The target was the ribonuclease P protein component from Eubacteriales.

Target sequence: MKNLVSIKLNKEFKRAYFQGKFKAHPYLVTYLIKNRGTVNRIGITTGKKIGKAHLRNRARRVIRAAYLNCREEIPFQTGYNIVFVAREKTPFIKSTELQKVMKKQLCFLLNQNAGFDQRRNRKDS

Starting nanobody, numbered sequentially along the chain: QLQLVESGGGLVQAGGSMRLSCAASRNIDGLLMGWHRQAPGKQRELVAKILDSQTFYADSVKGRFTISRDNTKNTVYLQMNSLKVEDTAVYYCAAADRDTGEEYWGQGTQVTVSS

The predicted pose of the binder on its target:
Amino acid sequence: MKNLVSIKLNKEFKRAYFQGKFKAHPYLVTYLIKNRGTVNRIGITTGKKIGKAHLRNRARRVIRAAYLNCREEIPFQTGYNIVFVAREKTPFIKSTELQKVMKKQLCFLLNQNAGFDQRRNRKDS
Amino acid sequence: QLQLVESGGGLVQAGGSMRLSCAASRNIDGLLMGWHRQAPGKQRELVAKILDSQTFYADSVKGRFTISRDNTKNTVYLQMNSLKVEDTAVYYCAAADRDTGEEYWGQGTQVTVSS
Repeated sequence: MKNLVSIKLNKEFKRAYFQGKFKAHPYLVTYLIKNRGTVNRIGITTGKKIGKAHLRNRARRVIRAAYLNCREEIPFQTGYNIVFVAREKTPFIKSTELQKVMKKQLCFLLNQNAGFDQRRNRKDS
Repeated sequence: QLQLVESGGGLVQAGGSMRLSCAASRNIDGLLMGWHRQAPGKQRELVAKILDSQTFYADSVKGRFTISRDNTKNTVYLQMNSLKVEDTAVYYCAAADRDTGEEYWGQGTQVTVSS
């Protein structure tokens, strides 16, 4: 898993959660927020619900592999912090399957208003 | 599943104060919580949000409104001071689960500010 630029500071994870756009899926949640640099940085979080350390490590490996493949398949904008949140199913999915989900999420987030702040009228409002 | 129920809305005179409450059906620790509002004929807009110690306020309410939470009561509050007629809207409590990305909305509570 070489050639990835990682998010290093906990405050940048928190900023992505608080201010970033996001898209959810049963296999992966993805947060996107602009950074001040020229390269994309990725972070991966695994919650307690994923399981023990080997499962959390496996989820990280699957996510990294999927991201590297996404980066090679599509040219997408740079200068973003991207936080991937593993779900309970993530360690059990092939990276090629996760790649399909991740690609759709990244394309959506780069081209659409999404997330908590950017609500349009709800069906029930 | 998370249910959100707003309370505390009603009629208030301009310059007055009002406190909205949002009761959650389960623990809200770690959730992004917030308030949106929708005035007649306008799009819904974010009013305030809170995650851990971080807060954000829309420019139109900054300095007048305060969001807070009590995790022991699973409740989020919006203290609204110096109310203006333009604050008249339906106020919605919202939550987002960081780990699942799921979003939850209350049914809304009407706030009417009369001059």

Every structure and every effect on binding described here was computed, and none was measured in an experiment.

In round 1, Q54W and E102D, engineered into the starting design, tightened predicted binding. In the binder's CDR2, Q54 had rested against target F18 alone, whereas W54 lay along K11, K14, R15 and F18 of a target helix. Binder L51 also gained a contact with target K14, and binder D52 formed a salt bridge to the same lysine. Position 102 in CDR3 made no lasting contact before or after, so the tryptophan was the likelier source of the gain, its broad ring suiting both an aromatic neighbour and the aliphatic stems of basic side chains. This variant became the reference, the design on which further changes were made.

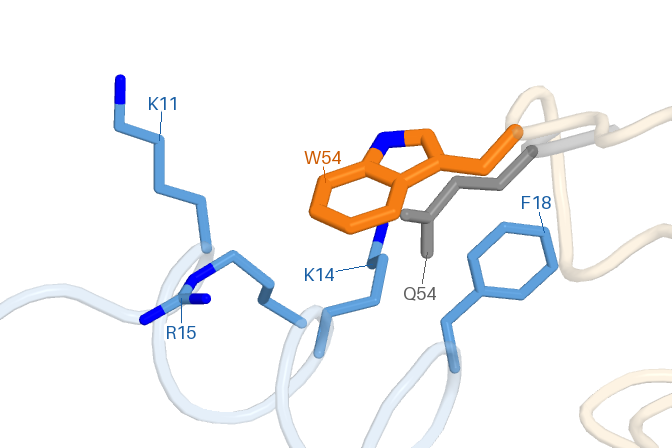
Binder change Q54W, with the old side chain in gray, the new one in orange and target K11, K14, R15 and F18 in blue. Dashes in these pictures mark polar contacts in a single prediction; only those that persist from model to model count as bonds in the text.

Round 2 combined L51T, A94R and G101E, and versus the reference the variant was predicted to bind far worse. Binder L51 in CDR2 had contacted target K14 and F18. In CDR3, A94 had met target F116, and G101 had grazed target F22, A24 and V29. The variant could not be placed reliably on the target. Lost hydrophobic contact at 51, or crowding by long charged side chains at two formerly small positions, could have been responsible.

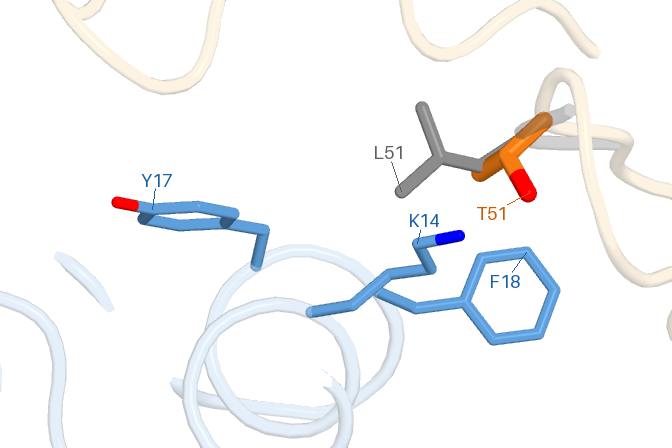
Binder change L51T, overlaid on the reference pose, with target K14, Y17 and F18.

The L32I and R98W variant of round 3, modelled in complex with the target, was seemingly a much weaker binder. In the reference, L32 in CDR1 touched target F18 and F116, while R98 in CDR3 lay against target Y17 and hydrogen-bonded through its backbone to target Y31. No dependable pose emerged for the variant. Isoleucine was the more conservative substitution, which suggested that the bulky indole at 98 fitted poorly beside the tyrosines.

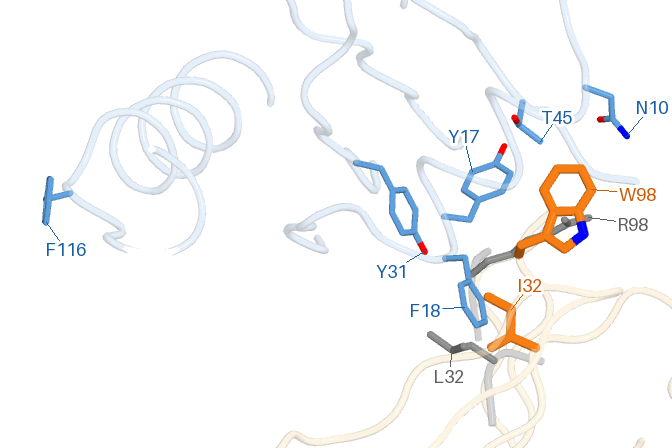
Binder changes R98W and L32I, with target N10, Y17, F18, Y31, T45 and F116.

Introduced into the reference in round 4, G34N, D99E and T100V greatly loosened predicted binding. Position 34 in CDR1 lost its marginal contact with target F116. In CDR3, E99 stayed against target G47, and V100 made a backbone hydrogen bond to target R87, where threonine had packed. The binder shifted, and the backbone bond from its R98 to target Y31 disappeared. That loss may have outweighed the new bond, although no single change could be blamed.

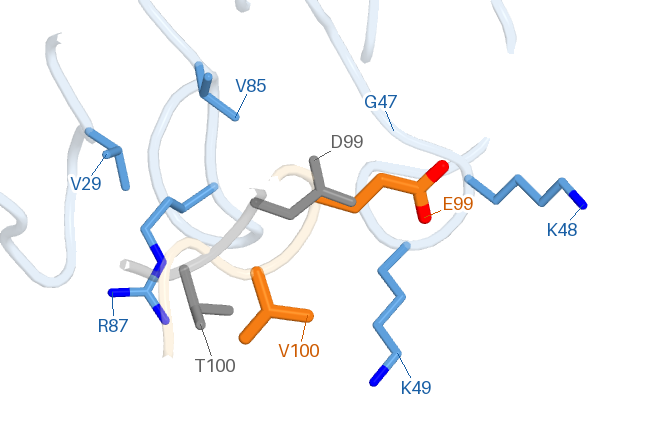
Binder changes D99E and T100V, with target V29, G47, K48, K49, V85 and R87.

Round 5 tested W54Q, R98E and E103D, which together bound far worse than the reference in the prediction. The changes removed the tryptophan from the target helix, reversed the charge beside target Y17 and shortened the CDR3 side chain that had met target F22. With no credible complex to inspect, the cause remained uncertain, but the result was consistent with a useful role for binder W54.

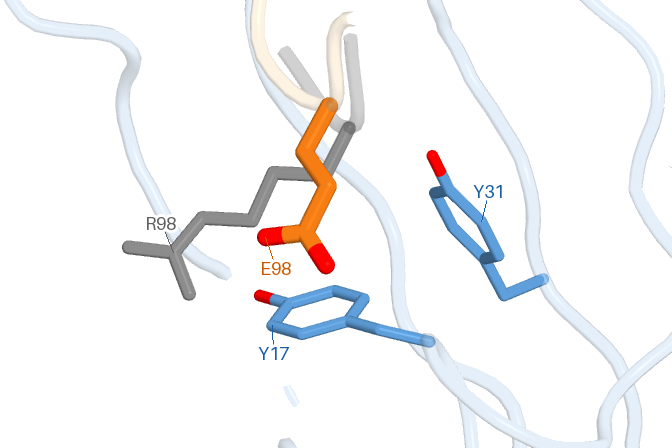
Binder change R98E, superimposed on the reference pose, with target Y17 and Y31.

In round 6, the modelled F56E and D99T variant appeared to be a weaker binder. E56 in CDR2 still touched target F18, as the phenylalanine had, but brought a negative charge close to target D117. Binder T99 gave up the contact with target G47 and only brushed V29, V85 and R87, while binder L51 lost target K14. Either charge repulsion in this pose or the thinner packing could have accounted for the decline.

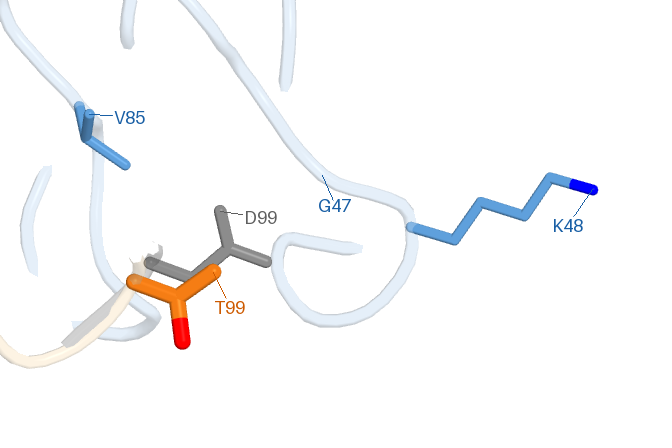
Binder change D99T, with target G47, K48 and V85.

Built into the reference in round 7, W54E, D97N and R98E sharply weakened computed binding. D97 in CDR3 had only skimmed target Y31, whereas binder W54 had covered the helix and R98 had engaged target Y17 and Y31. The variant found no well-defined position. Glutamate at 54 might have been expected to suit target K11, K14 and R15, but any such attraction was insufficient in this combination.

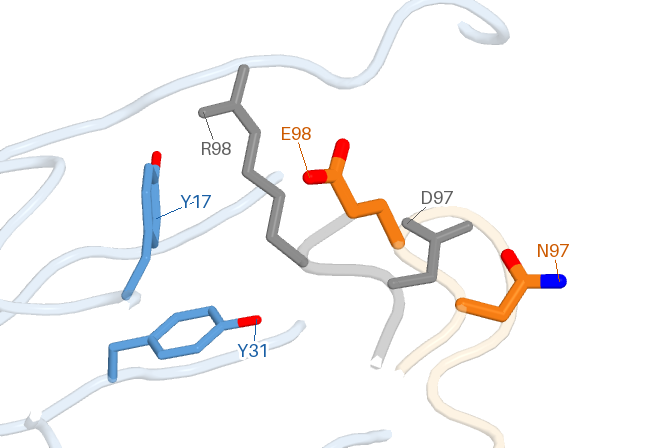
Binder changes R98E and D97N, overlaid on the reference pose, with target Y17 and Y31.

Round 8 brought in L51G, D52W and E103V, and the variant was predicted to bind far worse than the reference. Binder L51 had lain against target K14 and F18, D52 had paired with that lysine, and E103 had touched target F22. No trustworthy pose was obtained. Removing both the leucine side chain and the neighbouring carboxylate plausibly undermined the hold of CDR2 on the helix, though the valine may also have contributed.

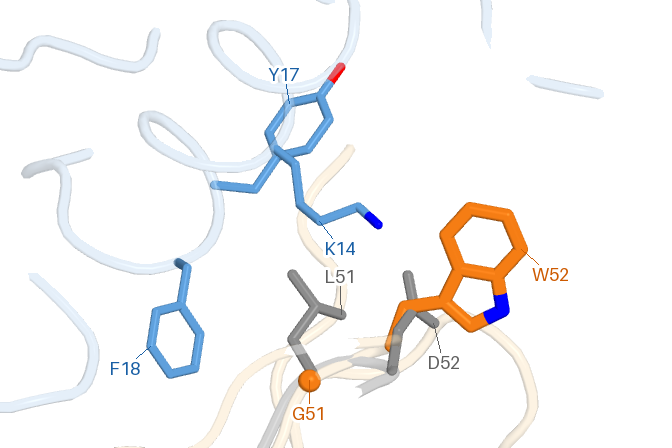
Binder changes D52W and L51G, placed on the reference pose, with target K14, Y17 and F18.

Modelled with the target in round 9, the R98W and D99T variant seemed a much weaker binder. These adjacent CDR3 positions had contacted target Y17, Y31 and G47, and their new contacts could not be assigned with confidence. The result echoed round 3 and added to the suspicion about tryptophan at 98, although D99T had also been part of a weaker variant.

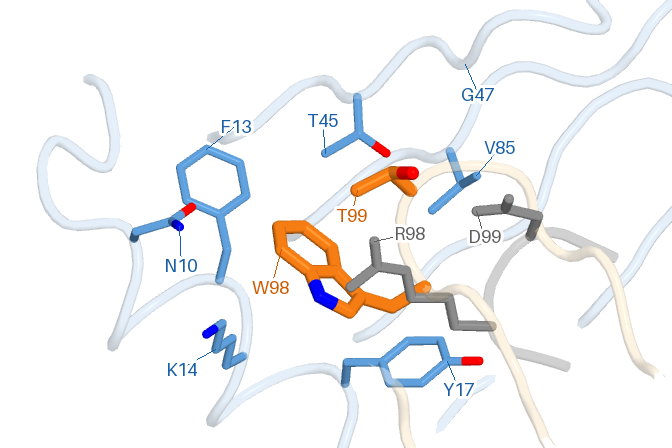
Binder changes R98W and D99T, with target N10, F13, K14, Y17, T45, G47 and V85.

In round 10, engineering L51F, A94Y and D97K into the reference loosened predicted binding. Binder F51 kept the leucine's contacts with target K14 and F18 and added Y17. However, binder Y94 lost the alanine's contact with target F116, K97 remained at the fringe of target Y31, and the pose moved. The large tyrosine may have displaced the binder, and the extra aromatic contact at 51 did not rescue the combination.

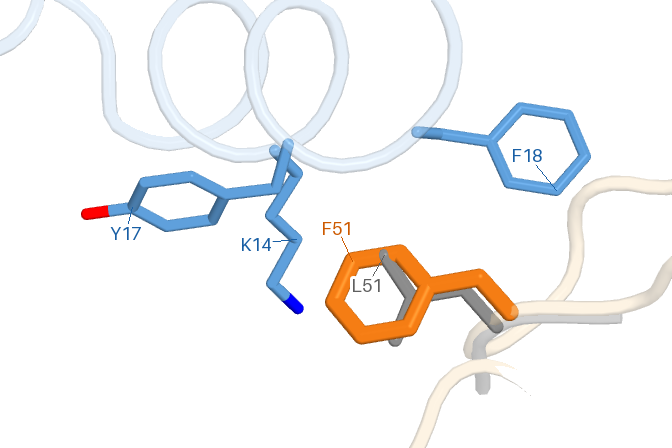
Binder change L51F, with target K14, Y17 and F18.

Round 11 paired F56E with R98W, and versus the reference the computed binding was far worse. Binder F56 and R98 had rested on the neighbouring target aromatics F18 and Y17, respectively. The variant yielded no reliable arrangement. Because F56E had still allowed a defined complex in round 6, the tryptophan was the more probable cause.

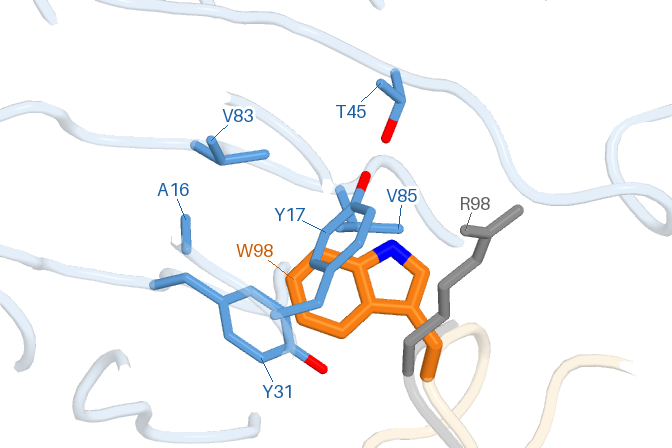
Binder change R98W, overlaid on the reference pose, with target A16, Y17, Y31, T45, V83 and V85.

The S53D and R98W variant of round 12 was, as modelled, a much weaker binder. S53 in CDR2 had made no persistent contact, so the residue replaced at the interface was again R98, beside target Y17 and Y31. Placement was again uncertain. The same result with four different partner changes strongly suggested that this site could not accommodate a large, rigid ring.

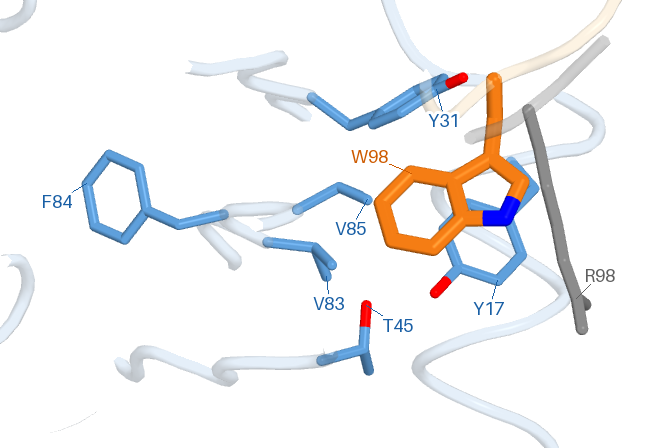
Binder change R98W, superimposed on the reference pose, with target Y17, Y31, T45, V83, F84 and V85.

Added to the reference in round 13, W54E and E103F greatly loosened predicted binding. Phenylalanine at binder position 103 could in principle have stacked on target F22, which the glutamate had touched, but no convincing complex formed. As in round 7, a short acidic side chain probably could not replace the surface that binder W54 spread across the helix, although its effect was not separated from that of E103F.

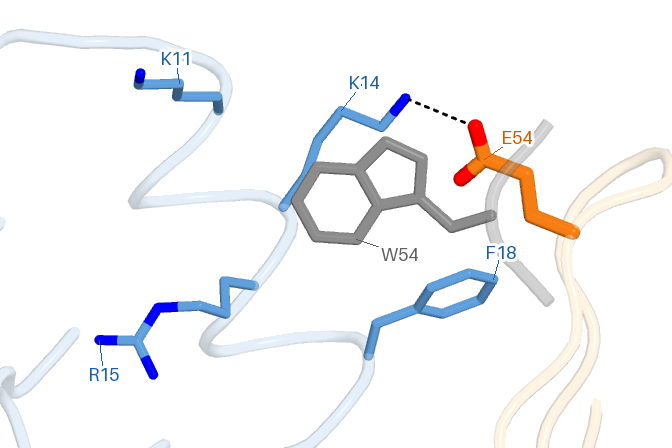
Binder change W54E, with target K11, K14, R15 and F18.

Round 14 combined L32I, F56E and R98V, and the variant was predicted to bind better than the reference. Binder V98 preserved both the packing against target Y17 and the backbone hydrogen bond to Y31, so neither required arginine. The pose shifted: binder I32 kept target F18 but left F116, and L51 lost target K14. Binder E56 touched target F18 without the close approach to D117 seen in round 6.

A compact hydrophobic residue may have suited the tyrosines better, but the contacts did not clearly explain the gain. L32I and F56E had both appeared in weaker variants, showing that a poor combination need not rule out each of its members. All three changes were carried into the new reference.

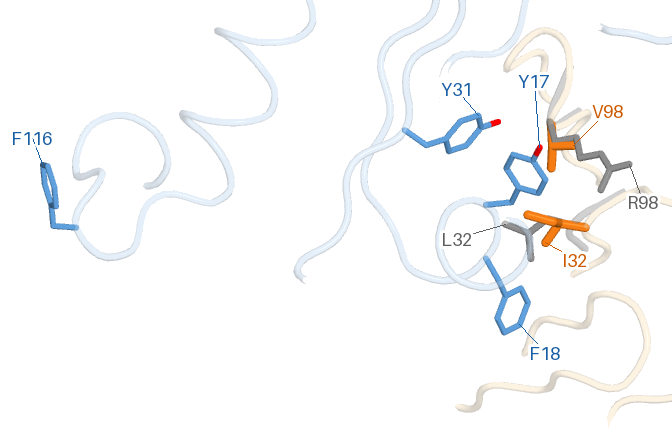
Binder changes R98V and L32I, with target Y17, F18, Y31 and F116.

In round 15, the S53D and D99L variant, modelled in complex with the target, was seemingly a stronger binder. Binder D99 had only grazed target V29, V85 and R87, whereas L99 settled against V85 on a target strand. Position 53 had no stable contact with either side chain. Replacing a carboxylate with a hydrocarbon next to a valine was therefore the likelier explanation. The variant, with both changes, became the reference.

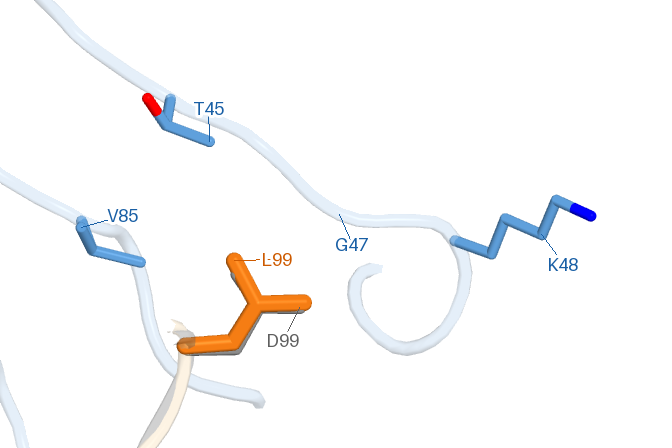
Binder change D99L, with target T45, G47, K48 and V85.

Engineered into that reference in round 16, K49F and E56L severely weakened predicted binding. Both CDR2 residues had contacted target F18, and binder K49 had also donated a hydrogen bond to its backbone. The variant could not be positioned with any certainty. A phenylalanine side chain cannot supply that bond, which offered a plausible explanation, though a cost from the leucine could not be excluded.

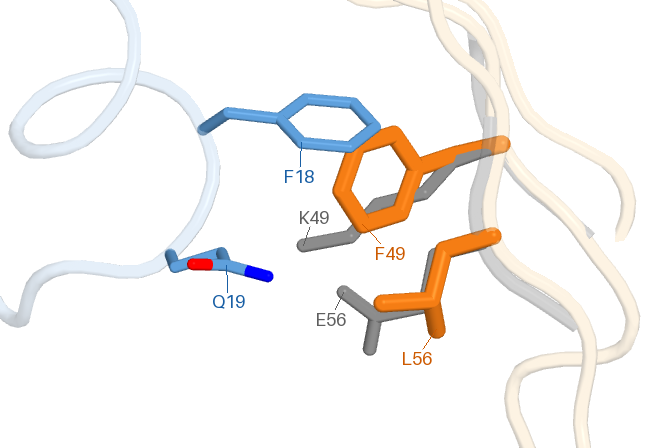
Binder changes E56L and K49F, overlaid on the reference pose, with target F18 and Q19.

Round 17 restored two starting residues through W54Q and V98R, and versus the reference the variant was predicted to bind far worse. Binder Q54 retained only target F18, losing K11, K14 and R15. Binder R98 made the same contacts with target Y17 and Y31 as the valine had. The visible loss thus lay at position 54, although the longer, charged residue at 98 may have added to it.

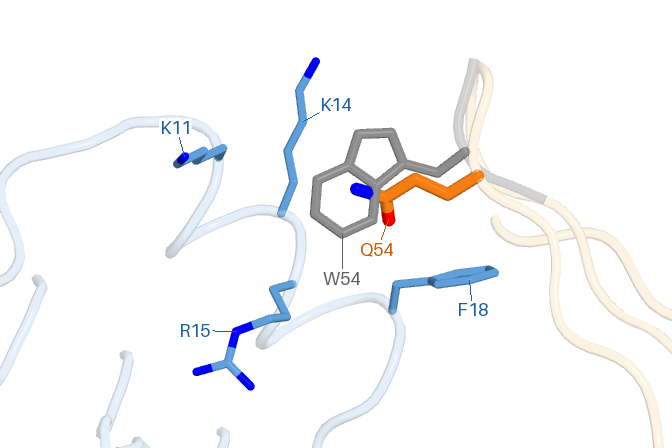
Binder change W54Q, with target K11, K14, R15 and F18.

The best design overall came from round 15 and carried L32I, S53D, Q54W, F56E, R98V, D99L and E102D. It was predicted to bind far better than the starting nanobody, and its interface was modelled with confidence.

Final sequence: QLQLVESGGGLVQAGGSMRLSCAASRNIDGLIMGWHRQAPGKQRELVAKILDDWTEYADSVKGRFTISRDNTKNTVYLQMNSLKVEDTAVYYCAAADVLTGDEYWGQGTQVTVSS

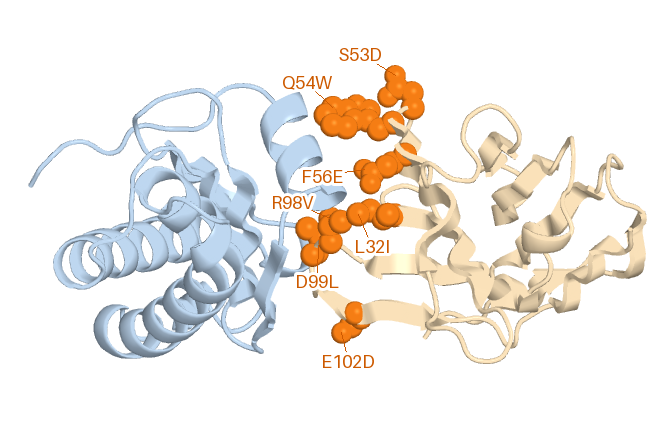
The whole final complex, with the target in pale blue, the binder in pale orange and side chains that differ from the start as orange spheres.

Taken together, the predictions favored a binder that covered the target helix around F18 and reached the nearby strands with CDR3. On the helix, they favored a broad aromatic at binder position 54, an acid at 52 to pair with target K14, and a lysine at 49 to bond to the backbone of target F18. Binder I32, L51 and E56 completed the packing around that phenylalanine. In CDR3, they favored a compact valine at 98 against target Y17, with its backbone bonded to Y31, followed by a hydrophobic residue at 99 on target V85 and threonine at 100 against target R87. The early contacts with target F116 appeared dispensable.

The changes to avoid, all inferred from variants with several substitutions, were tryptophan or glutamate at binder position 98, glutamine or glutamate at 54, bulky residues at 94, small residues at 51, and loss of the polar interactions made by 49 and 52.